Editing a minibinder against a Megasphaera Pleckstrin homology domain protein

The target was a bacterial Pleckstrin homology domain-containing protein from Megasphaera.

Target sequence: MFADKDDKKFTLAEKNEIGFRKELYQNLLAEGEQVLLEFNAQRNVVVLTDRKIIGVRVEAYTARHKAALVIPYSKITAYSAEVSDNSEMDTEFKIWAPSVDCCTFRVLEDTIDMKEILHILVTYIG

Starting binder sequence: GKSAAEKILLAKGFNPKYVKELVKALSKKVSEEEAEEFAKEAAEKLAKVKEKERHFKIMVKLVISMVKDNKSPEEILDIGIEYIDQALQ

In silico complex, binder last:
Amino acid sequence: MFADKDDKKFTLAEKNEIGFRKELYQNLLAEGEQVLLEFNAQRNVVVLTDRKIIGVRVEAYTARHKAALVIPYSKITAYSAEVSDNSEMDTEFKIWAPSVDCCTFRVLEDTIDMKEILHILVTYIG
Amino acid sequence: GKSAAEKILLAKGFNPKYVKELVKALSKKVSEEEAEEFAKEAAEKLAKVKEKERHFKIMVKLVISMVKDNKSPEEILDIGIEYIDQALQ
């Protein structure tokens, strides 16, 4: 369970080809569910699907122990997203959901197009 | 004066702006000896990576982010190199 605030914070470093780390998340996908974006998040992986956001945290010690934060879009009560024309600034988006409180996804400057992420959030959350 | 880590990375032709940012970030969390060892290993591995300058830039930004998040020295050094290893594949 993600009880620590650091456990609800992901730093997205770059966009992966979909399926690059599928062994970490494929068992969390429902039949017919489509992965739309996959991100490298240090040792972790973050995916946005057509139904939910999944953040998989891999324990550094053994790599055999991992935990998944799964937030269906239908359970998200609010989100915020920063969009900047200044490529020298990190940006972030946050989501709020019951029992999880706030999850923060930092996007390193000039590595990931926040507009791709925002498009999904607008499409599936509103 | 330039640190050994800075001298190594500049001699290998990496962008001075990002070299300075990396060394400054590392100095907040790791010893000069650890930063030197990191620079040697990173430079050696990045020489084999396609688009080495782009991957160097991303690795530097990752290190800066981990320093801001107060990650341990071991995490910062290990994750920085792991990123480069992923880029080799």

All structures and binding outcomes here were predicted by computation, and none was measured in the lab.

Mutant 1. K57H/L62I/I79M left predicted affinity about the same, so the starting design remained the current lead. The binder settled into a different pose, in which H57 lacked lysine's salt bridge to target D110. Binder position 62 moved from target A13, Q42 and L108 to Q42 and R43, while M79 kept the contact with R43 but not Q42. With the pose changed, individual effects were hard to separate.

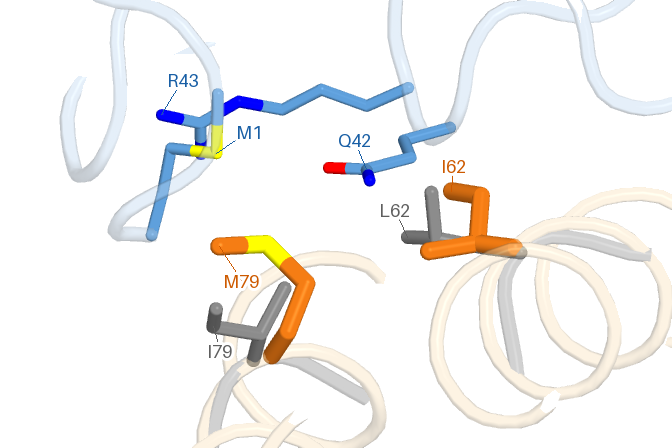
L62I and I79M near target Q42 and R43, with the old binder laid onto the new pose, old side chains in gray, new ones in orange and target residues in blue. Dashes in these pictures mark polar contacts in a single prediction; the text counts only contacts that most of the models share.

Mutant 2. K17R made no appreciable difference to predicted affinity and was not kept. The lysine, on the binder's helix 2, had formed a salt bridge with target E88, whereas arginine only grazed it. This suggested that the bridge contributed little in the starting design.

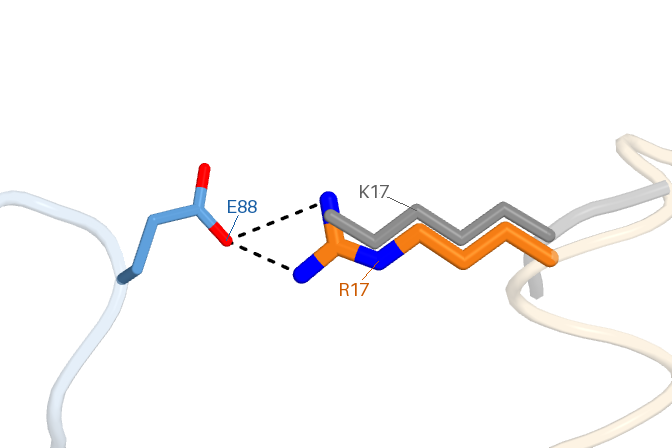
K17R beside target E88.

Mutant 3. With I58Y/M66E/Y83F, predicted affinity was far lower. No reliable binding pose emerged, leaving only the old contacts as clues. Binder I58 had sat near target A13, E14 and T111, M66 near Q42, and Y83 against E14. A bulky ring at 58, a new charge at 66 or the missing hydroxyl at 83 could each have been responsible.

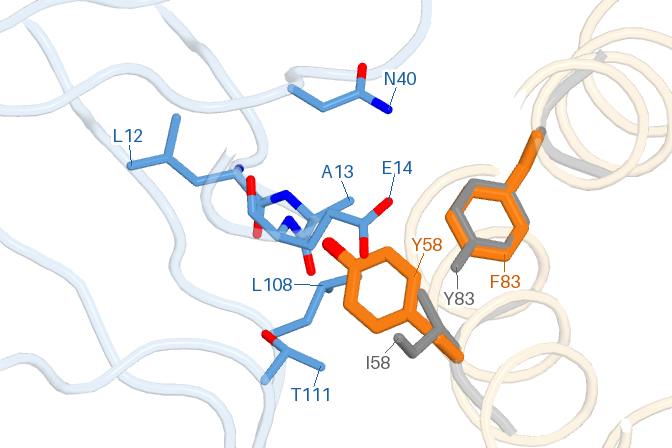
I58Y and Y83F laid onto the earlier design's pose, near target A13, E14, N40 and T111.

Mutant 4. E21R raised predicted affinity and gave a new current lead. The glutamate on the binder's helix 2 had no consistent partner, but arginine formed a salt bridge with target E109. Reversing the charge probably suited this acidic loop, which also held D110. Binder K61 gained packing against target L108, and S65 a backbone hydrogen bond to target R106. The improvement came even though binder K57 and K61 lost their bridges to D110 and E109, respectively.

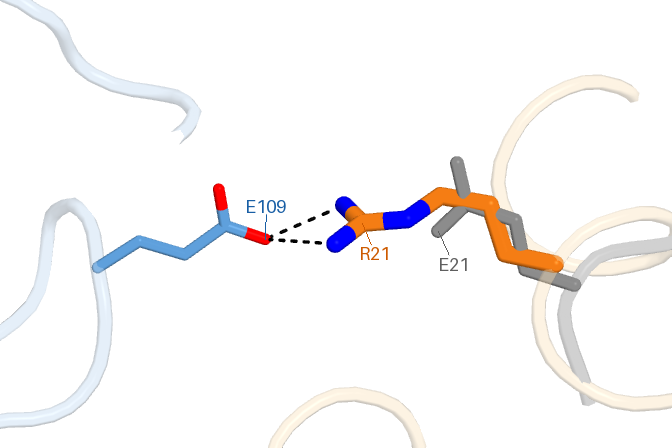
E21R beside target E109.

Mutant 5. Predicted affinity fell sharply for R54G/K61N/E82L, and the binder could not be placed with confidence. The edits removed the side chains that linked binder R54 to target E14 and binder E82 to target R43, along with the lysine lying against target L108 and E109. Losing complementary charges was a plausible cause, though glycine may also have loosened the binder's helix 4.

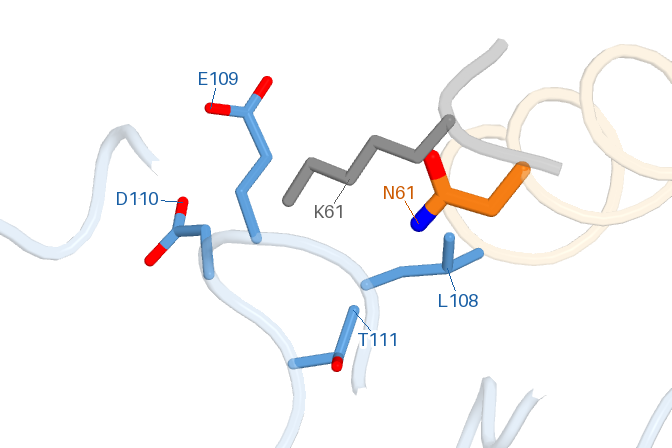
K61N with target L108, E109, D110 and T111.

Mutant 6. K17R/R21K/D78N had lower predicted affinity than the current lead. Binder K17 and R21 had paired with target E88 and E109, while D78 only brushed target R43. The swaps at 17 and 21 preserved charge, but without a dependable pose it was unclear whether their bridges survived or which edit mattered.

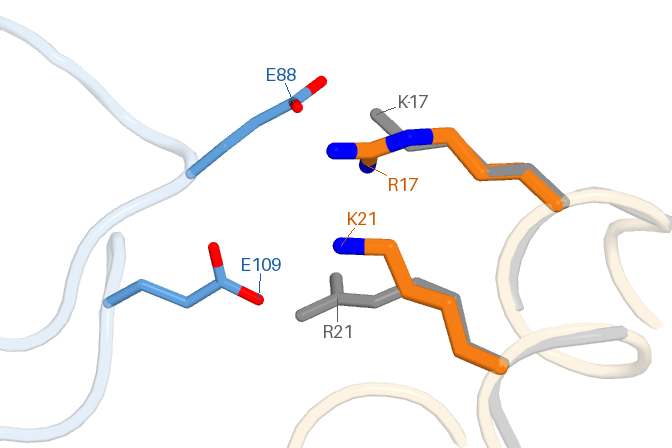
K17R and R21K laid onto the earlier design's pose, with target E88 and E109.

Mutant 7. I79L lowered predicted affinity. Isoleucine, on the binder's helix 5, had rested against target Q42 and R43; leucine kept the R43 packing and made a backbone hydrogen bond to Q42. Binder L62 lost its packing against Q42, and Y83 its hydrogen bond to target E14. A new bridge from binder K68 to target D90 apparently did not compensate. Because isoleucine and leucine are isomers, the result pointed to side-chain shape.

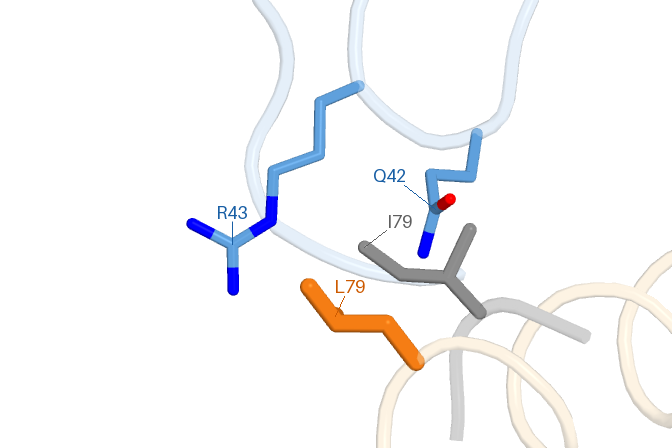
I79L beside target Q42 and R43.

Mutant 8. For H55K/L62Q, predicted affinity was far higher, and both edits to helix 4 entered the current lead. Histidine had hardly reached target E14, but K55 formed a salt bridge with it, joining binder R54. Q62 kept leucine's packing against target A13 and Q42 while giving up L108, and its amide may have suited the partly polar surroundings. Binder I58 also settled against A13, and K61 gained a hydrogen bond to the backbone of target D110, although binder S65 and Q86 lost hydrogen bonds involving backbone atoms. Neither edit was tested alone, so the credit belonged to the pair.

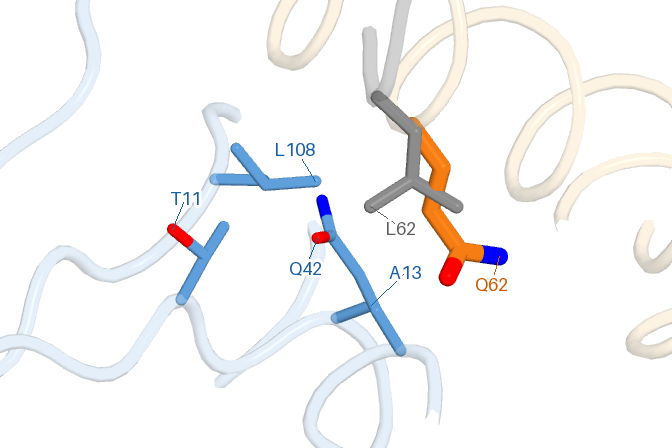
L62Q among target T11, A13, Q42 and L108.

Mutant 9. Q62R/M66R brought a large drop in predicted affinity and yielded no trustworthy pose. Both original binder residues had leaned on target Q42, with Q62 also touching A13. Long, positively charged arginines may have been difficult to fit there, especially with target R43 next door.

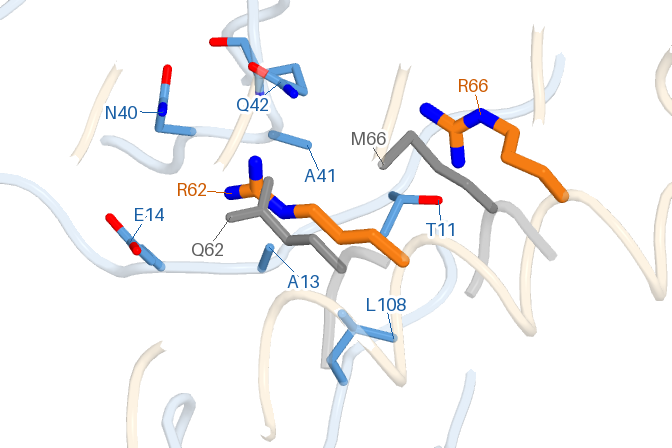
Q62R and M66R near target A13, N40, A41 and Q42.

Mutant 10. K52P/K61L/Q86L gave higher predicted affinity and became the current lead. Binder K61 had hydrogen-bonded to the backbone of target E109 and D110. Leucine gave up those bonds but nestled against L108 as well as E109, and binder K57 regained its bridge to D110. Pairing leucine with leucine offered a plausible hydrophobic gain. Binder P52 had no lasting target contact and L86 remained peripheral, but indirect contributions from either could not be excluded.

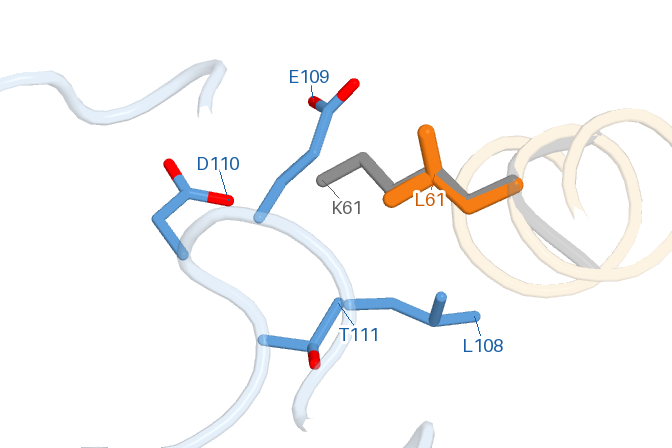
K61L with target L108, E109, D110 and T111.

Mutant 11. Predicted affinity was much lower with K17Q/L61K/Y83R. Binder Q17 lost the bridge to target E88. The restored K61 recovered its backbone hydrogen bonds and bridged to target D110, but left L108, while binder K57 lost its own bridge to D110. R83 replaced tyrosine's hydrogen bond and packing at target E14 with a salt bridge, and lay against N40 and Q42. Binder I58 also lost its packing against target A13, and Q62 its hydrogen bond to Q42. The new charge pairs seemingly could not offset these losses.

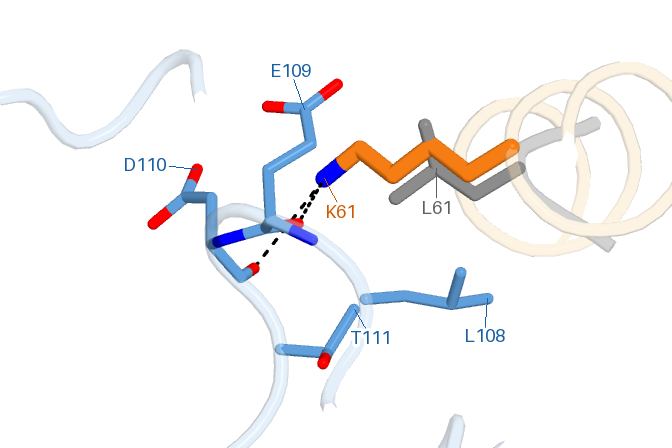
L61K with target L108, E109, D110 and T111.

Mutant 12. R54H/Y83E cut predicted affinity steeply, leaving the binding pose uncertain. Both binder positions had engaged target E14, R54 through a salt bridge and Y83 through packing and a hydrogen bond. Histidine is mostly neutral and glutamate is negative, so together they probably replaced attraction to E14 with repulsion.

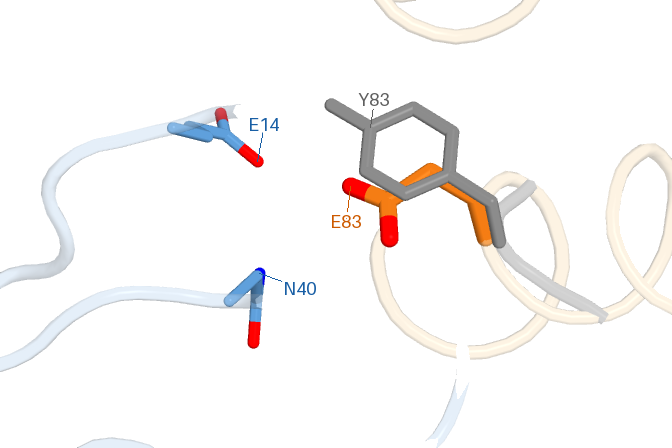
Y83E laid onto the earlier design's pose, with target E14 and N40.

Mutant 13. Q62R on its own made predicted affinity far lower. Arginine retained glutamine's packing against target Q42 and the hydrogen bond to its backbone, but lost A13. Binder M66 also came away from Q42, and D69 lost its bridge to target K9. Arginine thus appeared to disturb neighboring contacts, and this edit could have been enough to explain mutant 9.

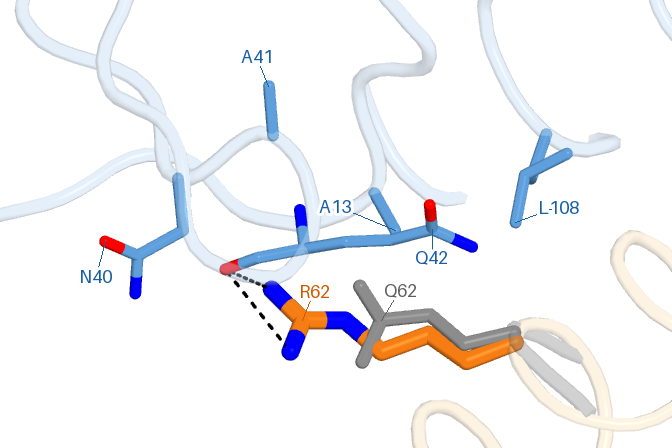
Q62R among target A13, N40, A41, Q42 and L108.

Mutant 14. R21V/Y83L/L86I showed much lower predicted affinity, with no well-defined pose. Valine could not reproduce binder R21's bridge to target E109, nor could leucine supply Y83's hydrogen bond to target E14. These seemed likelier causes than the edit at binder L86, which had only skimmed target F20, R21 and N40.

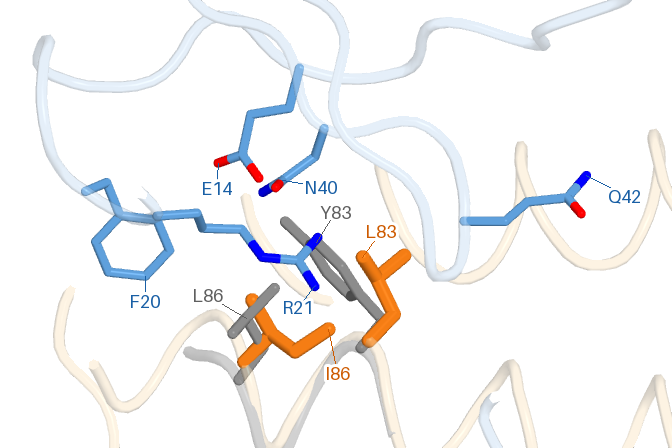
Y83L and L86I laid onto the earlier design's pose, near target E14, F20, R21 and N40.

Mutant 15. After S65N, predicted affinity was essentially unchanged, and the current lead kept its serine. Asparagine preserved the contact with target L108 and added a hydrogen bond to R106. An extra hydrogen bond need not help, since polar groups must give up bonds to water to form it.

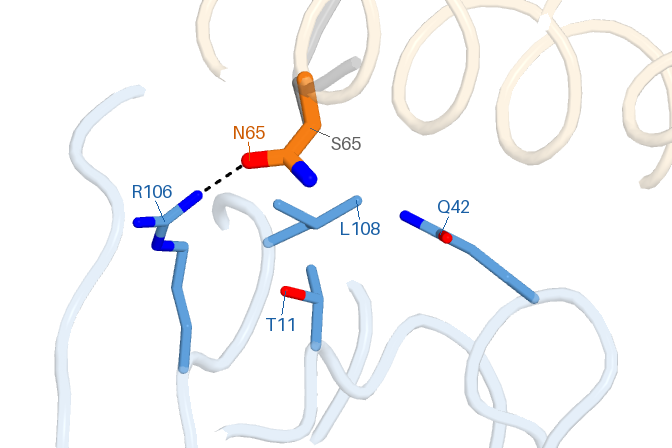
S65N near target T11, Q42, R106 and L108.

Mutant 16. R21A/K57R/K68N sent predicted affinity far lower. The pose shifted, and neither A21 nor R57 held a stable target contact, so the bridges to target E109 and D110 were gone. Binder position 68 traded a glancing contact with target D90 for one with Q42. Binder L61 and S65 parted from target L108, and Q62 lost its hydrogen bond to Q42, suggesting that the bridges had helped hold helix 4 in place.

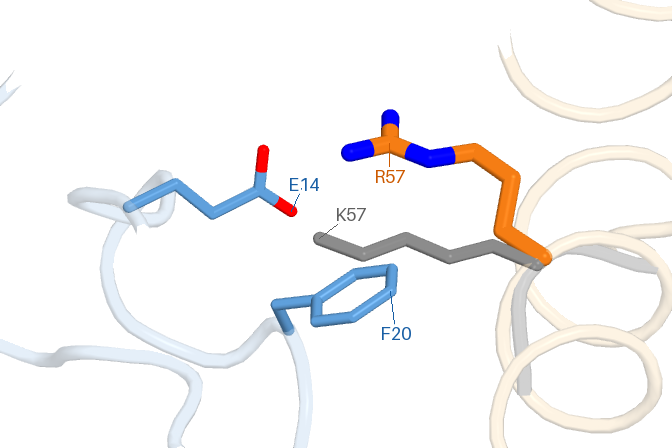
K57R near target E14 and F20, with the old binder laid onto the new pose.

Mutant 17. R21K/I79T reduced predicted affinity. Binder K21 still bridged to target E109, and binder Y18 gained a hydrogen bond to the same residue. The smaller, more polar T79 kept isoleucine's contact with target Q42 but lost R43. That loss was a reasonable explanation, although lysine may also have been an imperfect substitute for arginine.

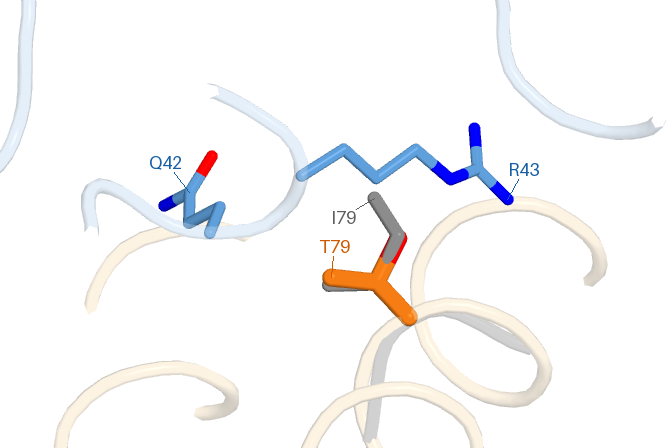
I79T beside target Q42 and R43.

Mutant 18. With R54E/I79V/L86A, predicted affinity was lower. Reversing the charge at binder position 54 removed its bridge to target E14, perhaps the main cost, since V79 still lay against target Q42 and R43 and A86 stayed marginal. Binder L61 also lost its packing against target L108, while K57 gained a hydrogen bond to the backbone of target D110.

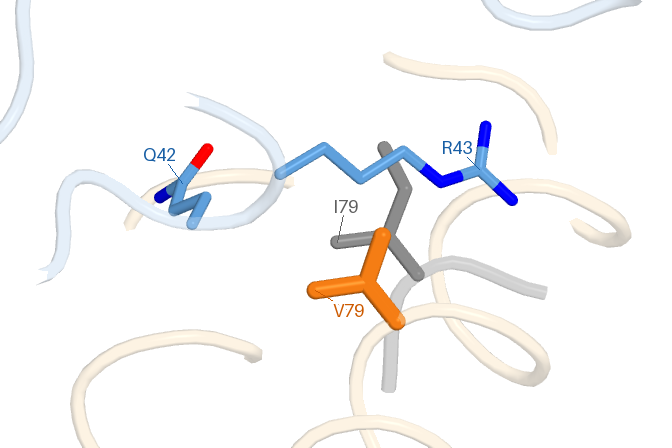
I79V beside target Q42 and R43.

The best design overall was mutant 10, which carried E21R/K52P/H55K/K61L/L62Q/Q86L. Its predicted affinity was far higher than that of the starting design, and its interface was modelled with confidence.

Final binder sequence: GKSAAEKILLAKGFNPKYVKRLVKALSKKVSEEEAEEFAKEAAEKLAKVKEPERKFKIMVLQVISMVKDNKSPEEILDIGIEYIDLALQ

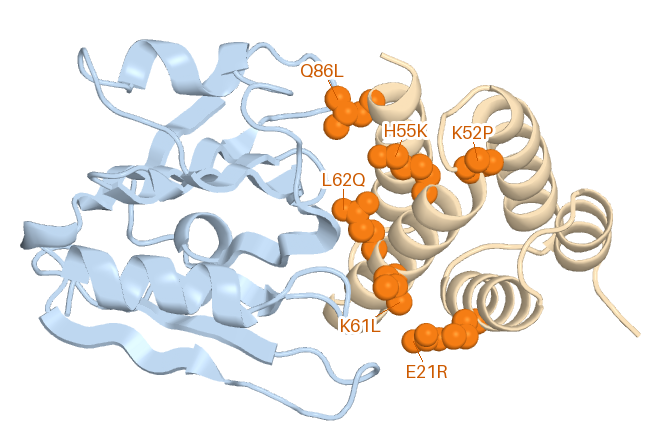
The whole final complex, with the target in pale blue, the binder in pale orange and side chains that differ from the start as orange spheres.

The predictions favored positive binder side chains facing the target's acidic residues: R21 at E109, K57 at D110, R54 and K55 at E14, and, with less evidence of its importance, K17 at E88. Of these, only R21 was shown to help by a single edit. Binder Y83 offered E14 both a ring to pack against and a hydrogen bond, and every mutant replacing it fared far worse, though always alongside other edits. Where the target was basic, the best design kept acids, with binder D69 facing K9 and R106 and binder E82 facing R43.

Between these charges, the predictions favored uncharged side chains that fitted closely: binder I58 against target A13 and E14, L61 and a small polar residue at 65 against L108, Q62 and M66 against Q42, and I79 against Q42 and R43. The clearest things to avoid were arginine at binder position 62 and leucine at 79, each of which lowered predicted affinity alone. The combined edits also argued against placing acids opposite target E14 or removing the positive partners of target E109 and D110.